# Minibinder variants against 3-methyl-2-oxobutanoate hydroxymethyltransferase

An arginine near the target's N-terminus stands out at this site, because it meets two binder helices at once. The target is 3-methyl-2-oxobutanoate hydroxymethyltransferase from Planctomycetota, and the binder is a 67-residue minibinder.

Target sequence: MPRDKITLATLVSRKRSRTPISMLTAYDFPTAQIEEAAGVDCILVGDSAAQVVLGHDSTLRATMDYMVMIAAAVRRGAPGAFLLGDMPYLSFNITHQEAIRNAGRFMGEAGCDCVKIEGDARIADTVRAMTAATIPVMVHLGLRPQAVHQFGGYRAQGRDARSAQLLIDDAKRLEDAGACALLLEAVPPEPAKIIAESTALPVIGCGAGPHCDGHVVVLHDMLGLSAGPLPRFVKRYGDVRNDMSRAVSAYIADIQSRGYPGAEHVYQMEAGEAAKLRPAAPNRT

Starting binder: MKELKKRLIKLIRKFKGLSKKFVKEMIEVVRTSKTPDEILSRGYEVVGKFPGDTYQNFNKMIRVIRE

Modelled complex:
Amino acid sequence: MPRDKITLATLVSRKRSRTPISMLTAYDFPTAQIEEAAGVDCILVGDSAAQVVLGHDSTLRATMDYMVMIAAAVRRGAPGAFLLGDMPYLSFNITHQEAIRNAGRFMGEAGCDCVKIEGDARIADTVRAMTAATIPVMVHLGLRPQAVHQFGGYRAQGRDARSAQLLIDDAKRLEDAGACALLLEAVPPEPAKIIAESTALPVIGCGAGPHCDGHVVVLHDMLGLSAGPLPRFVKRYGDVRNDMSRAVSAYIADIQSRGYPGAEHVYQMEAGEAAKLRPAAPNRT
Amino acid sequence: MKELKKRLIKLIRKFKGLSKKFVKEMIEVVRTSKTPDEILSRGYEVVGKFPGDTYQNFNKMIRVIRE
Repeated sequence: MPRDKITLATLVSRKRSRTPISMLTAYDFPTAQIEEAAGVDCILVGDSAAQVVLGHDSTLRATMDYMVMIAAAVRRGAPGAFLLGDMPYLSFNITHQEAIRNAGRFMGEAGCDCVKIEGDARIADTVRAMTAATIPVMVHLGLRPQAVHQFGGYRAQGRDARSAQLLIDDAKRLEDAGACALLLEAVPPEPAKIIAESTALPVIGCGAGPHCDGHVVVLHDMLGLSAGPLPRFVKRYGDVRNDMSRAVSAYIADIQSRGYPGAEHVYQMEAGEAAKLRPAAPNRT
Repeated sequence: MKELKKRLIKLIRKFKGLSKKFVKEMIEVVRTSKTPDEILSRGYEVVGKFPGDTYQNFNKMIRVIRE
């Protein structure tokens, strides 16, 4: 049975009632269907697809066309979830007009409810411009994968008092600019708690401790499908890589032993027609 | 609920840089809603119809409703 649509009002109500918000990434139709049926509140079409789907070493290779295409597929699989399109590297940082046009593709072509951008207080004017154009924006603070070259890697943010205070202050500035939600990645629980308690906005944590209003992880990491080491904050809920490997090996073995195809996997000729066949005529060189 | 509505209407009348139509519709949402969740739901519908600093000002309303 279709469920009621999850909206911004739903998320704000969940925060008011202290009902945890569930969020998970998805990148294709089948996993979106699974997440929808399981009752997830939010689905992020993350630019992490560049790594976990496309095999790149960073998110910087995600393109607008690719992200919109897979967001549309996820929307088809998950009609009820609150769907966020992750705006890829440089798609929101050049001009406000370009940022609005790009975000509009997620909203119009893909059917997203919201877009996500990475930043700090310096993107407040971009948030204002996008939301003034009626586009809901979640802002991703803390560890920012798109800034990997600026920071020389992927490191937790806000571990000292100065940087923690900057995150706290930036969250307020972005709320004032019109952000509809915040995401905190790899942020200690102390500043995350202050942010979550001091803002009216839903605050989603990704490795940000227990005090956020909800949480998100990368689907492939929590399934046990990704090959590399997991981020510290990820809990595994499955062993999908092993299950897929076993199934593929069994299929190959069945072919090698001629166990597949069996009789039930064939299409029969009409009665008497096989007897009419002859060998192919010899090739004339 | 009555006190919340009074506070919200007072706040909405102070909004700057928003059309008179937006202000009127948002006040109507507050007046005719029976619950805070209804204000949130219908309020976001109004925010989505109008350009401008609508989200910034609605976030202020959400702060008031959160209590």

Binder helix 3 lies against the target helix carrying that arginine, R16, along with L8, A9, V12 and S13. Binder helix 4 runs from target T131 and P136, past E175 and G178, to A200 and R16.

All structures and binding changes here are computed predictions, not laboratory measurements. Each trial makes one edit to the parent, the best design so far, and is compared with it.

## 1. Y55→Q

Y55→Q makes the design less likely to bind, by the model. In the parent, this helix 4 tyrosine rests against target T131, T134, P136 and G178. The variant cannot be placed reliably, but a polar amide is probably a poor substitute for a ring on this largely nonpolar patch.

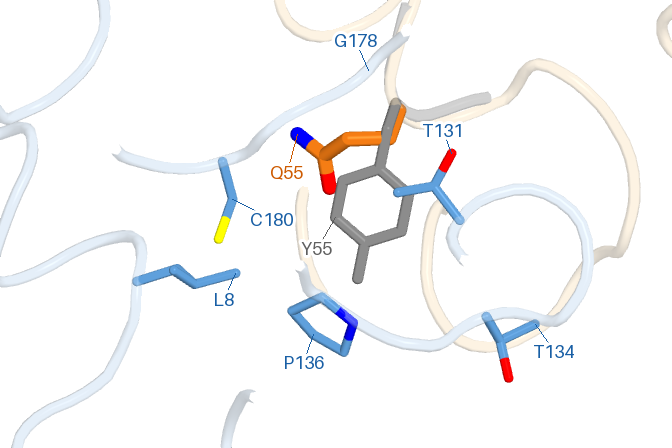
Y55→Q near target T131, T134, P136 and G178, with the old side chain gray, the new one orange and target residues blue. Here and below, any dashes link polar atoms that lie close in one sampled model; the text goes by what most predictions agree on, which may be fewer bonds.

## 2. Y55→G

With Y55→G, predicted binding is far less likely, and the model settles on no clear arrangement. Glycine has no side chain to cover the patch around target P136, and its flexibility may also loosen helix 4.

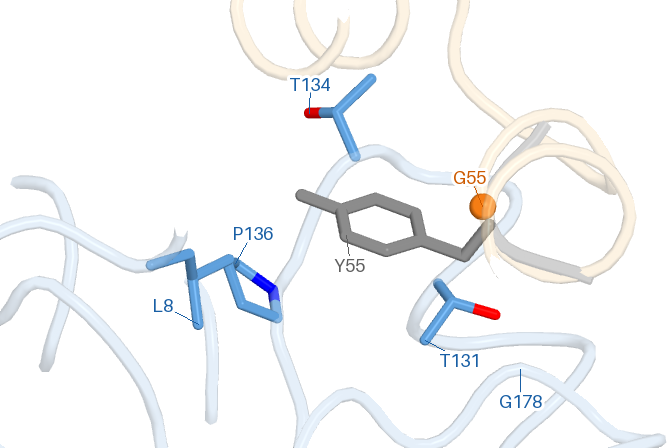
Y55→G laid onto the parent's pose, with target T131, T134, P136 and G178.

## 3. D37→Y

The model rates D37→Y far less likely to bind. The helix 3 aspartate hydrogen-bonds to target S13 and forms a salt bridge with R16. The variant's placement is uncertain, but neutral tyrosine cannot keep the charge pair, which plausibly explains the drop.

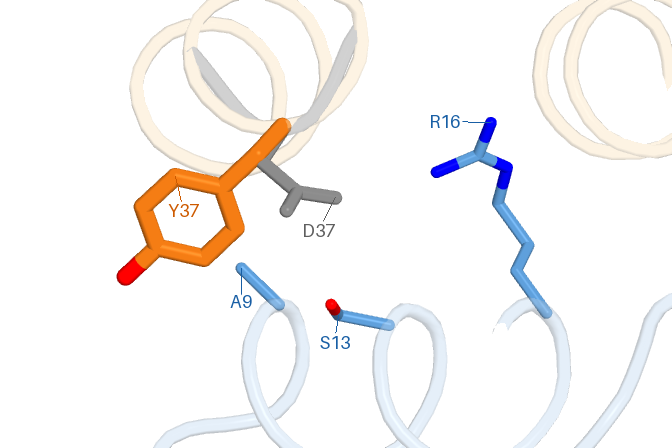
D37→Y laid onto the parent's pose, with target A9, S13 and R16.

## 4. R66→K

R66→K leaves the modelled likelihood of binding about the same, so the parent stays. The helix 4 arginine hydrogen-bonds to the backbone of target E197 and T199, close to the like charge of K15. Lysine keeps those bonds and touches target A200, apparently doing much the same job.

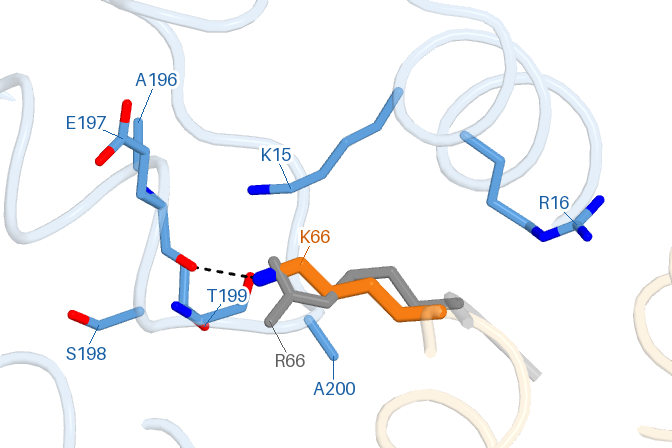
R66→K beside target K15, E197, T199 and A200.

## 5. Q56→T

Q56→T is less likely to bind, according to the model. The helix 4 glutamine lies against target R128 and A177 and hydrogen-bonds to the A177 backbone. No dependable complex emerges with threonine, which may be too short for those contacts and whose β-branched shape suits helices poorly.

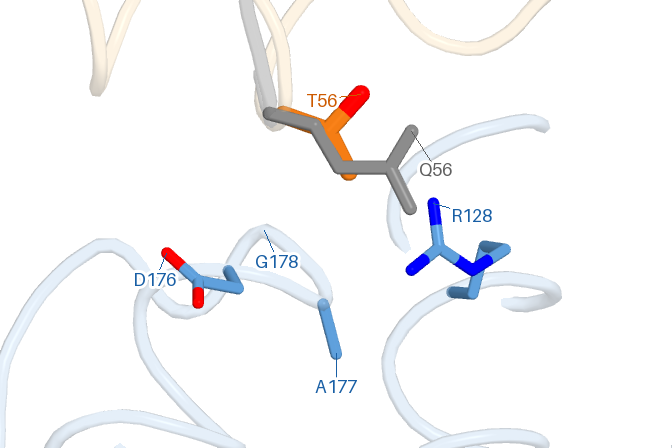
Q56→T beside target R128, A177 and G178.

## 6. Q56→P

Q56→P is predicted to be more likely to bind and becomes the parent. Proline gives up the hydrogen bond and the contact with target R128, sitting instead against A177 and G178. Near the start of a helix proline is often tolerated, and here its rigid ring may steady the backbone while fitting closely against these small residues.

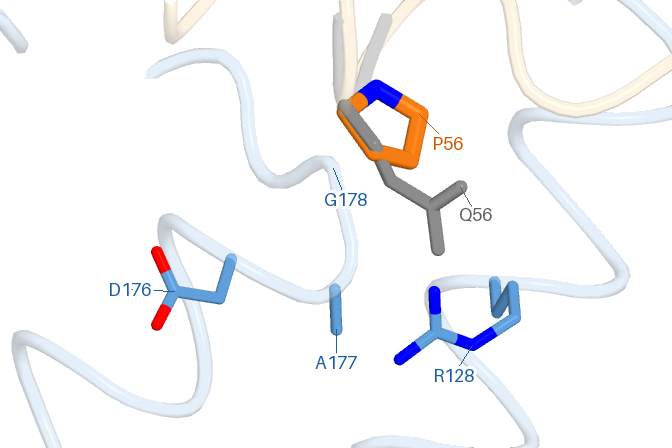
Q56→P beside target R128, A177 and G178.

## 7. I62→F

After I62→F, the model finds binding far less likely. The helix 4 isoleucine fits against target V12 and A200, linking two parts of the site. Phenylalanine may be too bulky for that space, though there is no trustworthy structure to confirm it.

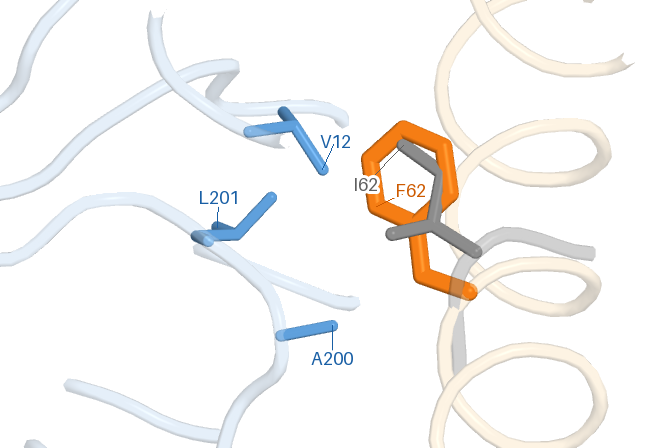
I62→F among target V12, A200 and L201.

## 8. Y55→M

Y55→M is about as likely to bind as the parent, by the model, and is not kept. Tyrosine in this parent contacts target T131, P136 and G178, while methionine reaches T131, G178 and C180. A long, flexible nonpolar chain seems able to stand in for the ring.

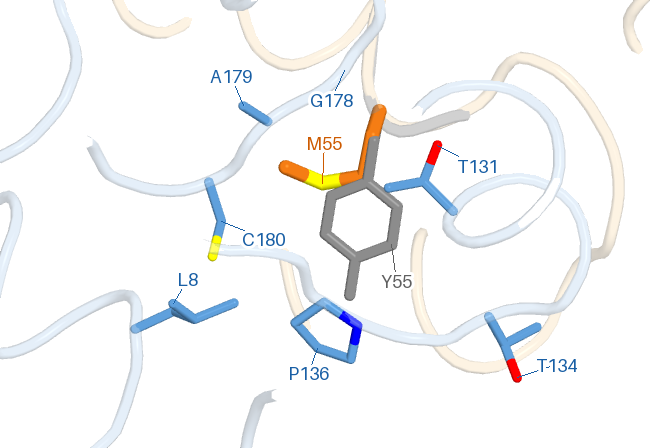
Y55→M with target T131, P136, G178 and C180.

## 9. S41→E

S41→E makes predicted binding more likely and joins Q56→P in the parent. Serine and glutamate at this helix 3 position both only graze target A9, so the contacts do not explain the gain. Glutamate's greater preference for helices is one possible cause.

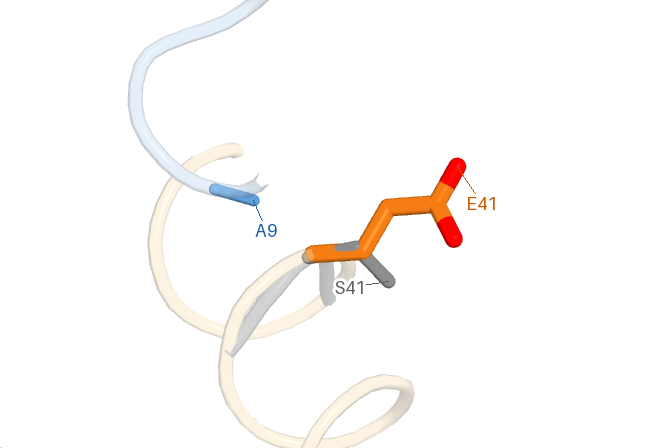
S41→E next to target A9.

## 10. P36→Q

For P36→Q, the computed likelihood of binding is essentially unchanged, and proline stays. Both residues lean on target R16 from helix 3, and glutamine adds a hydrogen bond to it. That bond may gain little over the ones both groups would make with water.

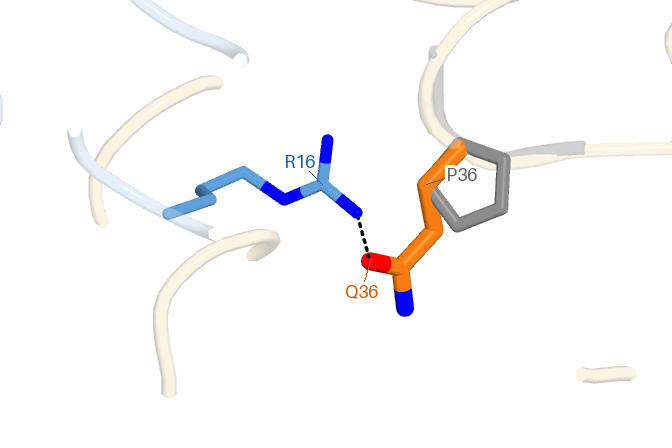
P36→Q next to target R16.

## 11. Y55→I

By the model, Y55→I is far less likely to bind. The tyrosine's contacts with target T131, P136 and G178 give way to an uncertain pose. Since methionine is tolerated, nonpolar character alone seems insufficient: short, β-branched isoleucine probably lacks the reach or shape for this patch.

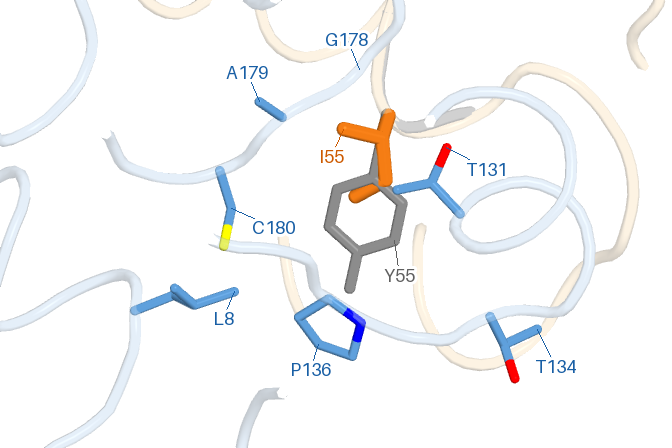
Y55→I laid onto the parent's pose, with target T131, P136, G178 and C180.

## 12. P56→E

P56→E leaves the design far less likely to bind in the prediction, with no well-defined complex. The edit removes the ring that sits against target A177 and G178. It may also bring a negative charge unfavorably close to target D176 and nearby backbone carbonyls.

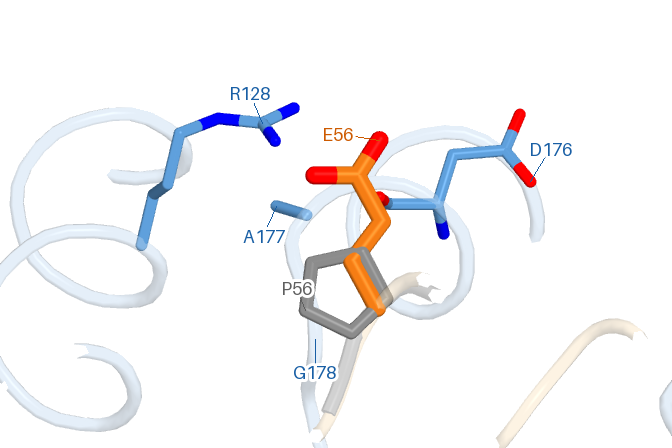
P56→E laid onto the parent's pose, with target R128, D176, A177 and G178.

## 13. Y55→G

Y55→G, now made on the S41→E/Q56→P parent, is again far less likely to bind, by the model. The side chain covering target T131, P136 and G178 is gone, and the binder's position is unresolved. The two carried edits evidently cannot compensate.

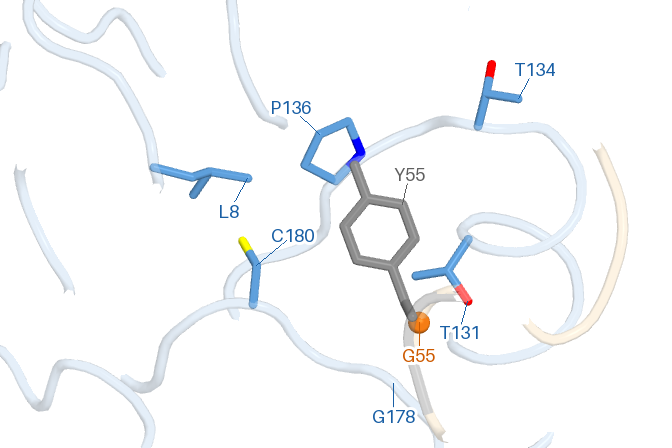
Y55→G with target T131, P136, G178 and C180.

## 14. D37→Y

On the current parent, D37→Y makes modelled binding less likely. This time tyrosine can be placed, lying against target A9 and S13 without the hydrogen bond to S13 or the salt bridge to R16. The penalty is milder than in trial 3, but the new packing does not appear to repay the lost polar contacts.

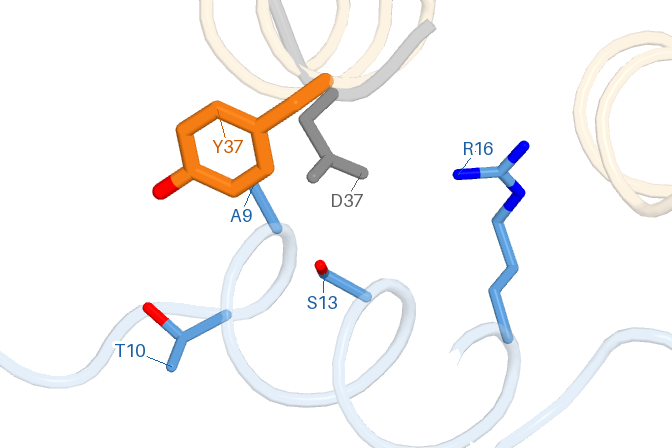
D37→Y with target A9, S13 and R16.

## 15. L40→Y

The model judges L40→Y far less likely to bind. The helix 3 leucine contacts target V12, whereas tyrosine spreads over A9, V12, S13 and R16. Elsewhere, binder R66 gains a contact with target A200, but binder D37 loses its salt bridge to R16 and binder I65 loses its packing there. The larger ring seems to crowd the target arginine away from its partners.

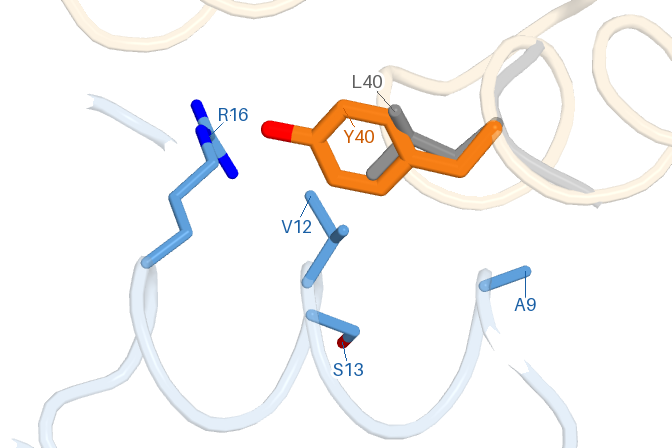
L40→Y with target A9, V12, S13 and R16.

## 16. R66→S

R66→S is far more likely to bind, by the model, and is carried into the parent. Serine drops the hydrogen bonds to the backbone of target E197 and T199 and rests against R16. Removing a positive charge near target K15 and R16 may outweigh those bonds. Lysine avoids the close approach to K15 without benefit, so overall charge or side-chain size may matter more than that one pairing.

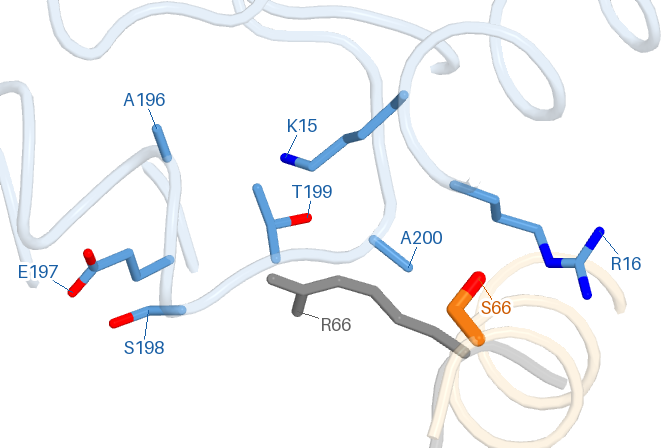
R66→S with target K15, R16, E197 and T199.

## 17. Y44→I

With Y44→I, the design is predicted to be far less likely to bind, and tyrosine stays. The helix 3 ring spans target L8, A9 and V12, while isoleucine reaches only L8. The lost nonpolar coverage is the probable cause.

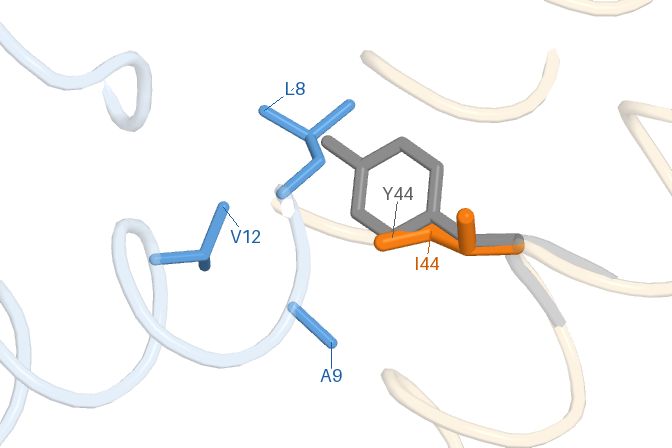
Y44→I with target L8, A9 and V12.

## The best design and what the target wants

The best design of the series carries S41→E/Q56→P/R66→S. The model places it confidently and rates it far more likely to bind than the start.

Final binder: MKELKKRLIKLIRKFKGLSKKFVKEMIEVVRTSKTPDEILERGYEVVGKFPGDTYPNFNKMIRVISE

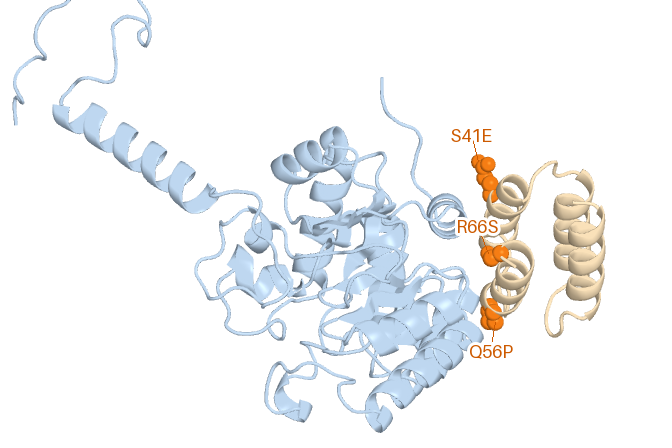
The final complex, with the target pale blue, the binder pale orange and the side chains from S41→E/Q56→P/R66→S as orange spheres.

The predictions favor nonpolar side chains sized to each patch. Binder Y44 supplies a broad ring over target L8, A9 and V12. Position 55 suits tyrosine or methionine against target T131 and G178, while glutamine, isoleucine and glycine fall short. Around target V12, the aliphatic L40 and I62 of the binder fare far better than the aromatics tried.

Among polar contacts, the predictions favor aspartate at binder position 37, paired with target S13 and R16. Binder G52, N59 and R63 hydrogen-bond to the target backbone, and R63 forms a salt bridge with target E175, but no trial tests them.

Elsewhere on the binder, the model prefers glutamate at 41, proline at 56 and a small, neutral serine at 66. It disfavors threonine or glutamate at 56, long positive side chains at 66, and added bulk that separates target R16 from its partners.